Client: The target is a DUF4325 domain-containing protein from unclassified Bdellovibrionales: MKILMMNKYGSVLTGREFGKDTMEKIARNIEYPVCLDFLGVNSLGSSFADEVIIPIAKNQQNKITVQNVKTAVWDCLQDVATDGGIEIDRSIT

The starting design is a 75-residue minibinder: SPKELEYALETLFAENLIKISAEQPNKRFTINELVKIQQKRFPKISKVITQKQVRFLLPELRIPKKGDKYHIKLN

Here is the predicted structure of the unmutated complex.
């Protein structure tokens, strides 16, 4: 499973337009399935997650694994996953 | 550009909300109180700091509200 480092895009990942721009960059080279690594990501916005996390999960059977998530980022991811109808799991590594 | 300034302000304010969460984890704030804290931390740009950034970030970061006050939990 490939690991996608989200900190390449910033420490504050908020806004729908930024999410759309980011997903365009990711989609060029992504190889599914991926695990998302949030090391160094201090803040995650729900509209950013809608545009990035949801499409990625839908390309891998509506399931996604994340790692190195702060509590607030994890809480946002769980809300977005519930609203978007995807499964999300947190890895300990 | 105005779009680049808007992104920079959003980033700055999200980072400040994280600091508020760490420093005052049990305090609740109105939107106006959060704007004033931001203006006080960044006095040189206080004229461009408005409710707009705070009103965007609070729902974006899923920060809970009770009445007119928000409990900043971002740590």
């Amino acid at each position: 499973m490939k690991i996608l480092m989200m900190n390449k895009y910033g420490s504050v990942l908020t806004g729908r337009e930024f999410g759309k721009d980011t997903m365009e960059k990711i989609a060029r080279n992504i190889e599914y399935p991926v695990c998302l690594d949030f090391l160094g990501v201090n803040s995650l916005g729900s509209s950013f997650a809608d545009e990035v996390i949801i499409p990625i999960a839908k390309n891998q059977q509506n399931k996604i694994t994340v790692q190195n998530v702060k509590t607030a980022v994890w809480d946002c991811l769980q809300d977005v996953a519930t609203d978007g109808g995807i499964e999300i799991d947190r890895s300990i590594t | 550009s105005p779009k680049e300034l808007e992104y920079a302000l959003e980033t700055l304010f999200a980072e400040n909300l994280i600091k508020i969460s760490a420093e005052q984890p049990n305090k609740r704030f109105t939107i106006n109180e959060l704007v004033k804290i931001q203006q006080k931390r960044f006095p040189k740009i206080s004229k461009v700091i408005t409710q707009k950034q705070v009103r965007f970030l609070l729902p974006e970061l899923r920060i809970p509200k009770k009445g007119d006050k928000y409990h900043i939990k971002l740590n």

What does the site look like?

Consultant: The target presents loop residues V12, T14, G15 and N42 through G45, leading into helical S46, S47 and F48. It also offers two acidic patches: E17 and D21 around F18, and D79 with D83. The binder meets these with helices 1 and 3 and later loops. Every structure and outcome here is computed, and none is measured.

Client: What does R62K do to the binder?

Consultant: It is predicted to be deleterious, so the starting sequence remains the working design. Loop residue R62 forms salt bridges with target D79 and D83. Lysine keeps the D83 bridge but only rests against D79, perhaps because its smaller charged group spans the patch less well.

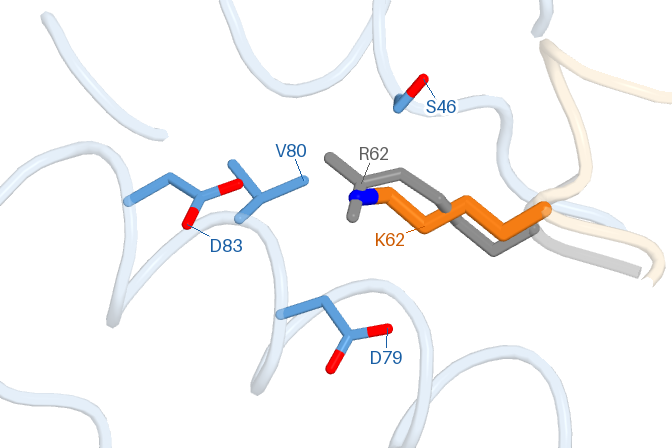
R62K beside target S46, D79, V80 and D83, with the old side chain gray, the new one orange and target residues blue. Dashes in these pictures mark polar contacts in a single prediction; the discussion ignores those that don't recur across predictions.

Client: And E6R, P59D and L61Y together?

Consultant: The calculation favors this mutant, which becomes the working design. On helix 1, R6 pairs with target E17, where glutamate had no steady contact. On helix 3, leucine only brushed target T14, S43, L44 and G45; Y61 packs against them, hydrogen bonding to T14 and S43. Position 59 stays peripheral. Elsewhere, binder Y7 gains a hydrogen bond to target D21, and R62 loses its bridge to target D79. Charge matching and fuller packing are plausible explanations, but neither is isolated.

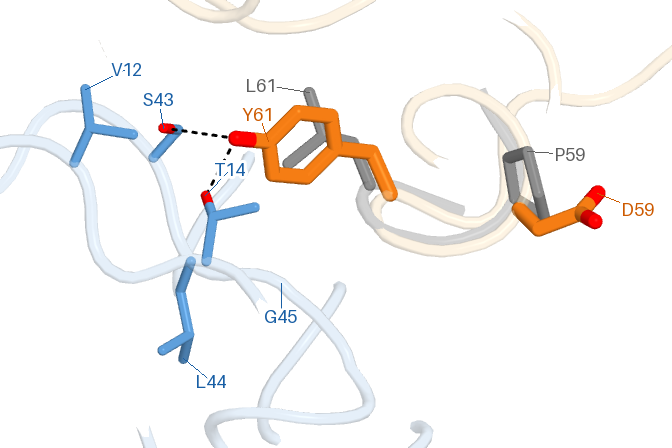
L61Y and P59D, with target V12, T14, S43, L44 and G45.

Client: What about E10Q with F56W?

Consultant: The pair is predicted to be beneficial, and both carry forward. The larger ring at 56 on helix 3 covers target G15 as well as T14, while Q10 on helix 1 only grazes them. Binder Y7 gains a hydrogen bond to the backbone of target E17. Glycine leaves backbone exposed, which may suit a broad ring, though either swap could be responsible.

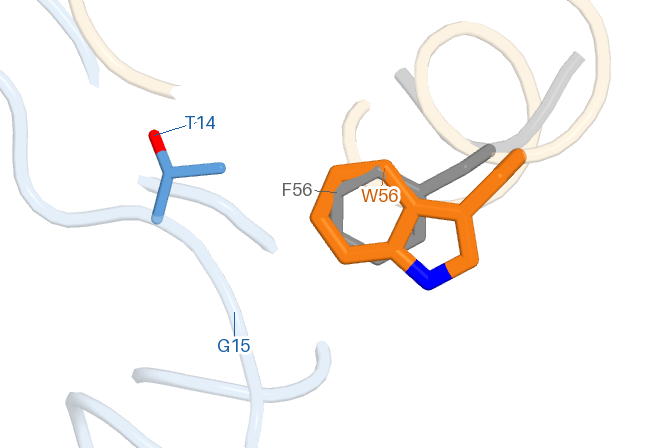
F56W near target T14 and G15.

Client: How about T11I, I18S and Y61V?

Consultant: They are strongly disfavored and are dropped. Position 11 on helix 1 still lies against target V12, but S18 gives up isoleucine's packing with target N42 and S43. V61 loses tyrosine's hydrogen bonds and most of its contact. The shorter side chains probably leave the target loops poorly covered.

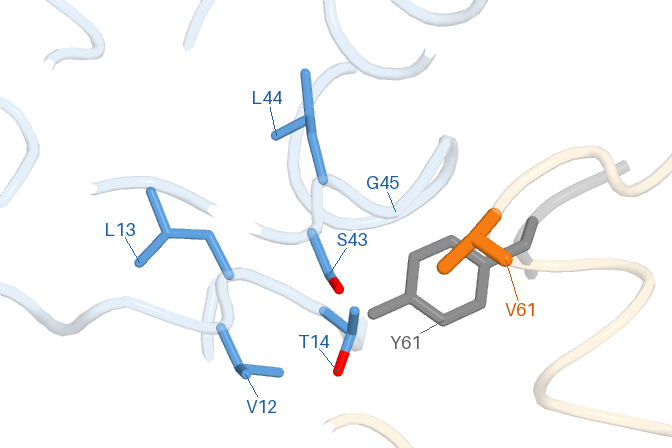
Y61V amid target V12 to T14 and S43 to G45.

Client: What happens with K3H alone?

Consultant: It is predicted to be strongly deleterious, so lysine stays. K3, early in helix 1, lies along target E17 and forms a salt bridge with target D21. Histidine hardly reaches either. It is shorter and mostly uncharged, which likely makes it a poor partner for these acids.

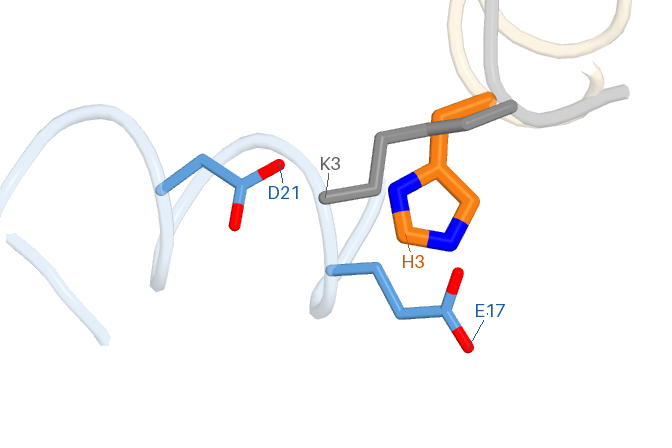
K3H opposite target E17 and D21.

Client: And Y7V, Y61Q and R62Y?

Consultant: The calculation strongly disfavors them, leaving the working design unchanged. They remove the ring lying on target E17 and F18, the tyrosine bonded to target T14 and S43, and the charge paired with target D83. The mutant cannot be placed reliably, so its new contacts are unknown.

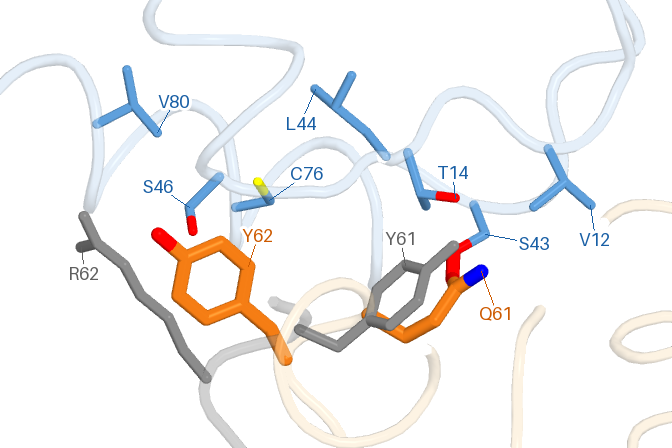
Y61Q and R62Y, with target residues including T14, S43, S46 and V80.

Client: What of K3H combined with E60L and Y61N?

Consultant: This mutant is also strongly disfavored and set aside. E60 on helix 3 hydrogen bonds to the backbone of target G15, S47 and F48, and a carboxylate generally suits the exposed amides at a helix's start. Leucine's side chain cannot make such bonds. However, no dependable binding arrangement emerges, and K3H is costly by itself, so the share due to E60L is unclear.

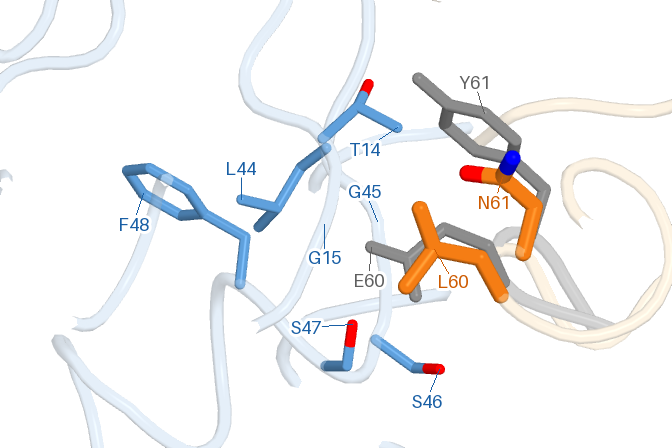
E60L and Y61N laid onto the earlier design's pose, beside target T14, G15 and L44 to F48.

Client: How does Y7N fare?

Consultant: A large deleterious effect is predicted, and tyrosine is retained. From helix 1, Y7 packs against target E17 and F18 and hydrogen bonds to target D21 and the E17 backbone. Asparagine merely skims F18. It is polar too, but apparently lacks the reach.

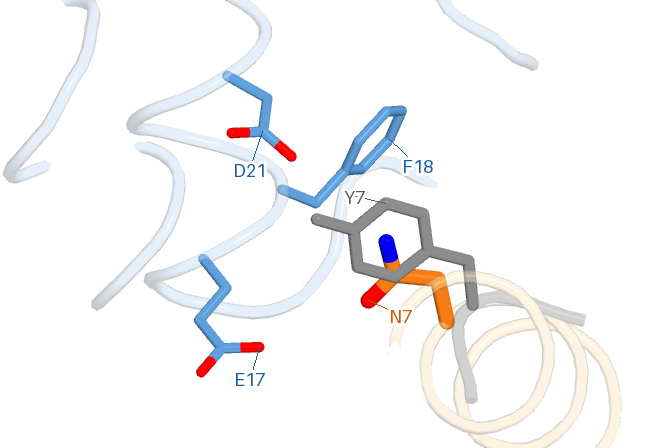
Y7N near target E17, F18 and D21.

Client: And Y61G?

Consultant: It is strongly disfavored by the calculation and is not kept. Without the side chain, the hydrogen bonds to target T14 and S43 and the packing along S43 to G45 disappear, leaving faint contact with target T14 and G15. This single swap suggests that the side chain matters, although glycine may also loosen helix 3.

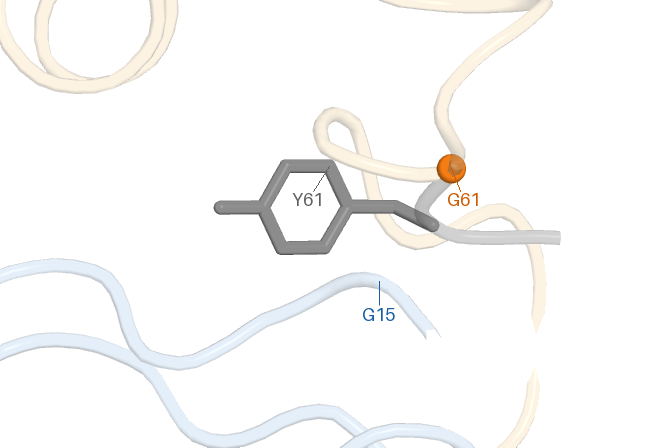
Y61G near target G15, with the old binder laid onto the new pose.

Client: What do A14I, R62H and L74K do?

Consultant: Together they are predicted to be strongly deleterious, so none carries forward. In the working design, A14 on helix 1 lightly touches target V12 and T14, R62 pairs with target D83, and the loop backbone at L74 hydrogen bonds to target K70. The mutant's placement is too uncertain to say what replaces those contacts.

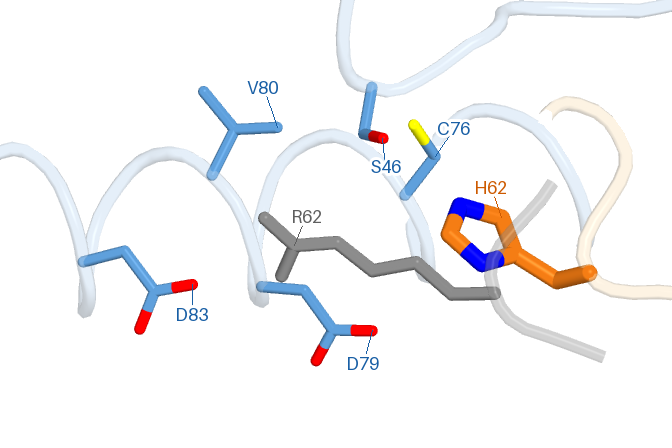
R62H with target S46, C76, D79, V80 and D83.

Client: What about Y7R?

Consultant: That swap is predicted to be neutral, and the working design keeps Y7. Arginine still packs against target F18, but its hydrogen bonds go to target V12 and T14 instead of E17 and D21. Binder K3 gains a salt bridge to target E17, while Y61 loses its hydrogen bond to target T14. Set beside asparagine, this suggests that position 7 needs enough length to cover F18 and reach polar partners.

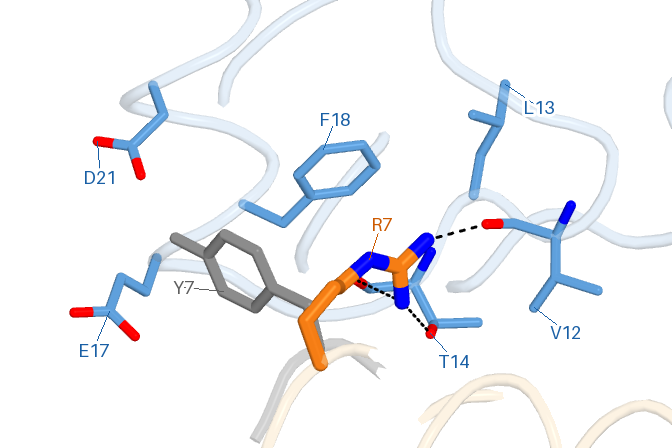
Y7R among target V12 to T14, E17, F18 and D21.

Client: And K3E with I18P?

Consultant: The calculation strongly disfavors the pair, and both are dropped. K3 pairs with target D21 and I18 rests on target N42 and S43, but the mutant has no trustworthy placement for comparison. Glutamate could be repelled by the acidic patch, and proline could distort helix 1.

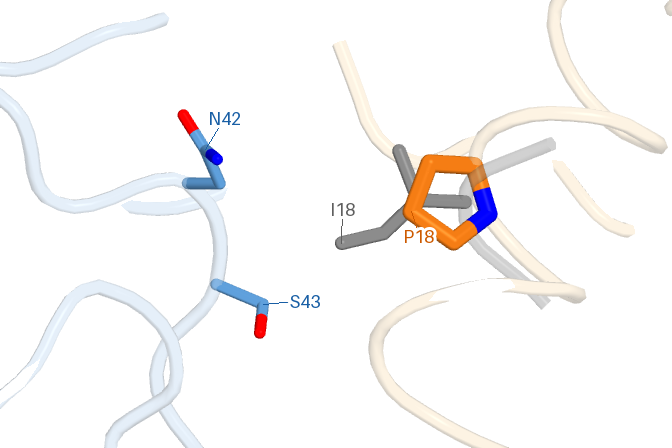
I18P laid onto the earlier design's pose, near target N42 and S43.

Client: What does R62H do by itself?

Consultant: It is predicted to be strongly deleterious, so arginine stays. R62 lies against target S46 and D79 and pairs with D83, and this swap alone leaves the complex without a convincing arrangement. With lysine disfavored too, the position seems to prefer arginine's length and broad charged tip.

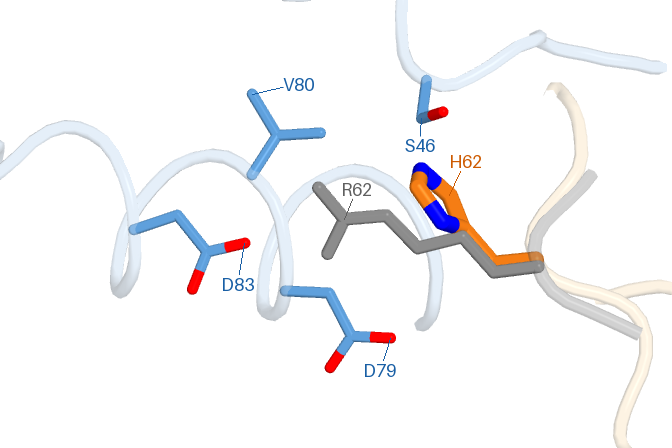
R62H laid onto the earlier design's pose, beside target S46, D79, V80 and D83.

Client: How about I18P with N75R?

Consultant: This mutant is strongly disfavored and is not adopted. Its contacts cannot be assigned with confidence. The binder's terminal N75 makes a backbone hydrogen bond with target A72, which arginine could in principle keep. That casts suspicion on proline in helix 1, beside target N42 and S43, though the swaps are not separated.

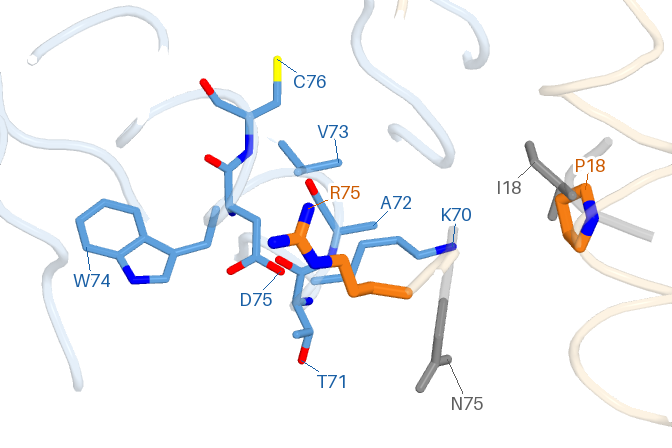
N75R and I18P laid onto the earlier design's pose, with target K70 through C76.

Client: And I18M?

Consultant: It is predicted to be beneficial and joins the working design. Methionine packs against target N42 and S43 just as isoleucine does, so the contacts do not explain the gain. Its flexible, unbranched side chain may sit more comfortably in the helix or against the loop.

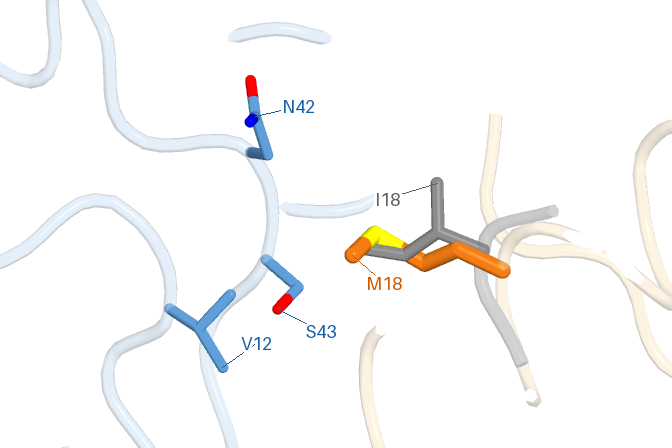
I18M near target V12, N42 and S43.

Client: What about D59E?

Consultant: The prediction is neutral, so D59 stays. Either acid only grazes target S46 from helix 3, and the extra length finds no new partner.

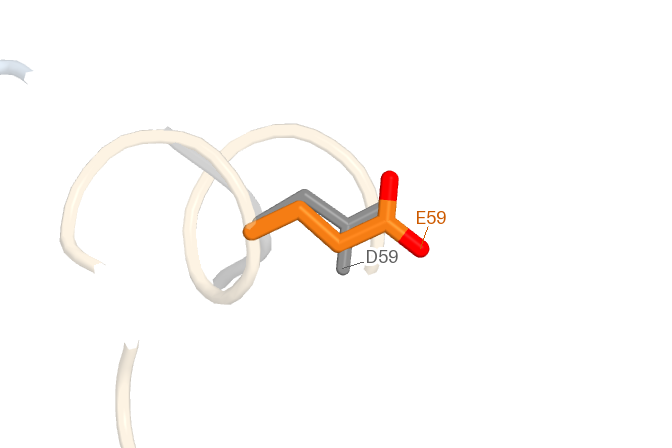
D59E, with no target residue close enough to be drawn.

Client: Which design comes out best overall?

Consultant: The one carrying E6R, E10Q, I18M, F56W, P59D and L61Y. It is strongly favored over the start, and its interface is predicted with confidence: SPKELRYALQTLFAENLMKISAEQPNKRFTINELVKIQQKRFPKISKVITQKQVRWLLDEYRIPKKGDKYHIKLN

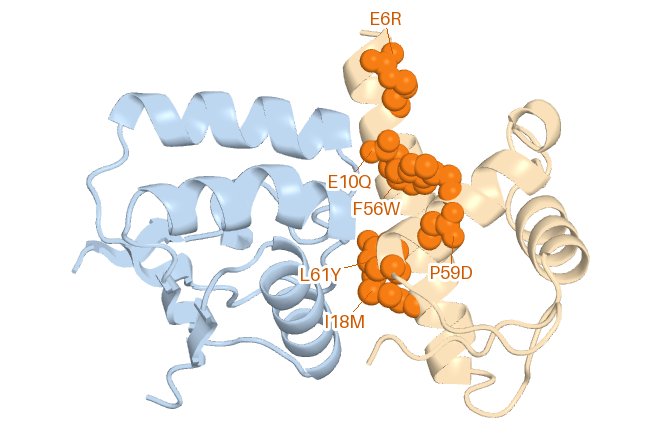
The whole final complex, with the target pale blue, the binder pale orange and side chains that differ from the start as orange spheres.

Client: So what does this target want from a binder?

Consultant: The predictions favor long, positive side chains facing its acids: binder K3 at target D21, R6 at E17, and R62 at D83. They favor Y61 packing and hydrogen bonding around target T14 and S43, and tyrosine or arginine at 7 covering target F18. The best design also places M18 on target N42 and S43, W56 over T14 and G15, and E60 against the backbone around S47, although R6, W56 and E60 are never assessed alone. The predictions argue against histidine at 3 or 62, lysine at 62, and small side chains at 7 or 61. On the evidence of combined swaps only, they also discourage an acid at 3, proline at 18 and leucine at 60.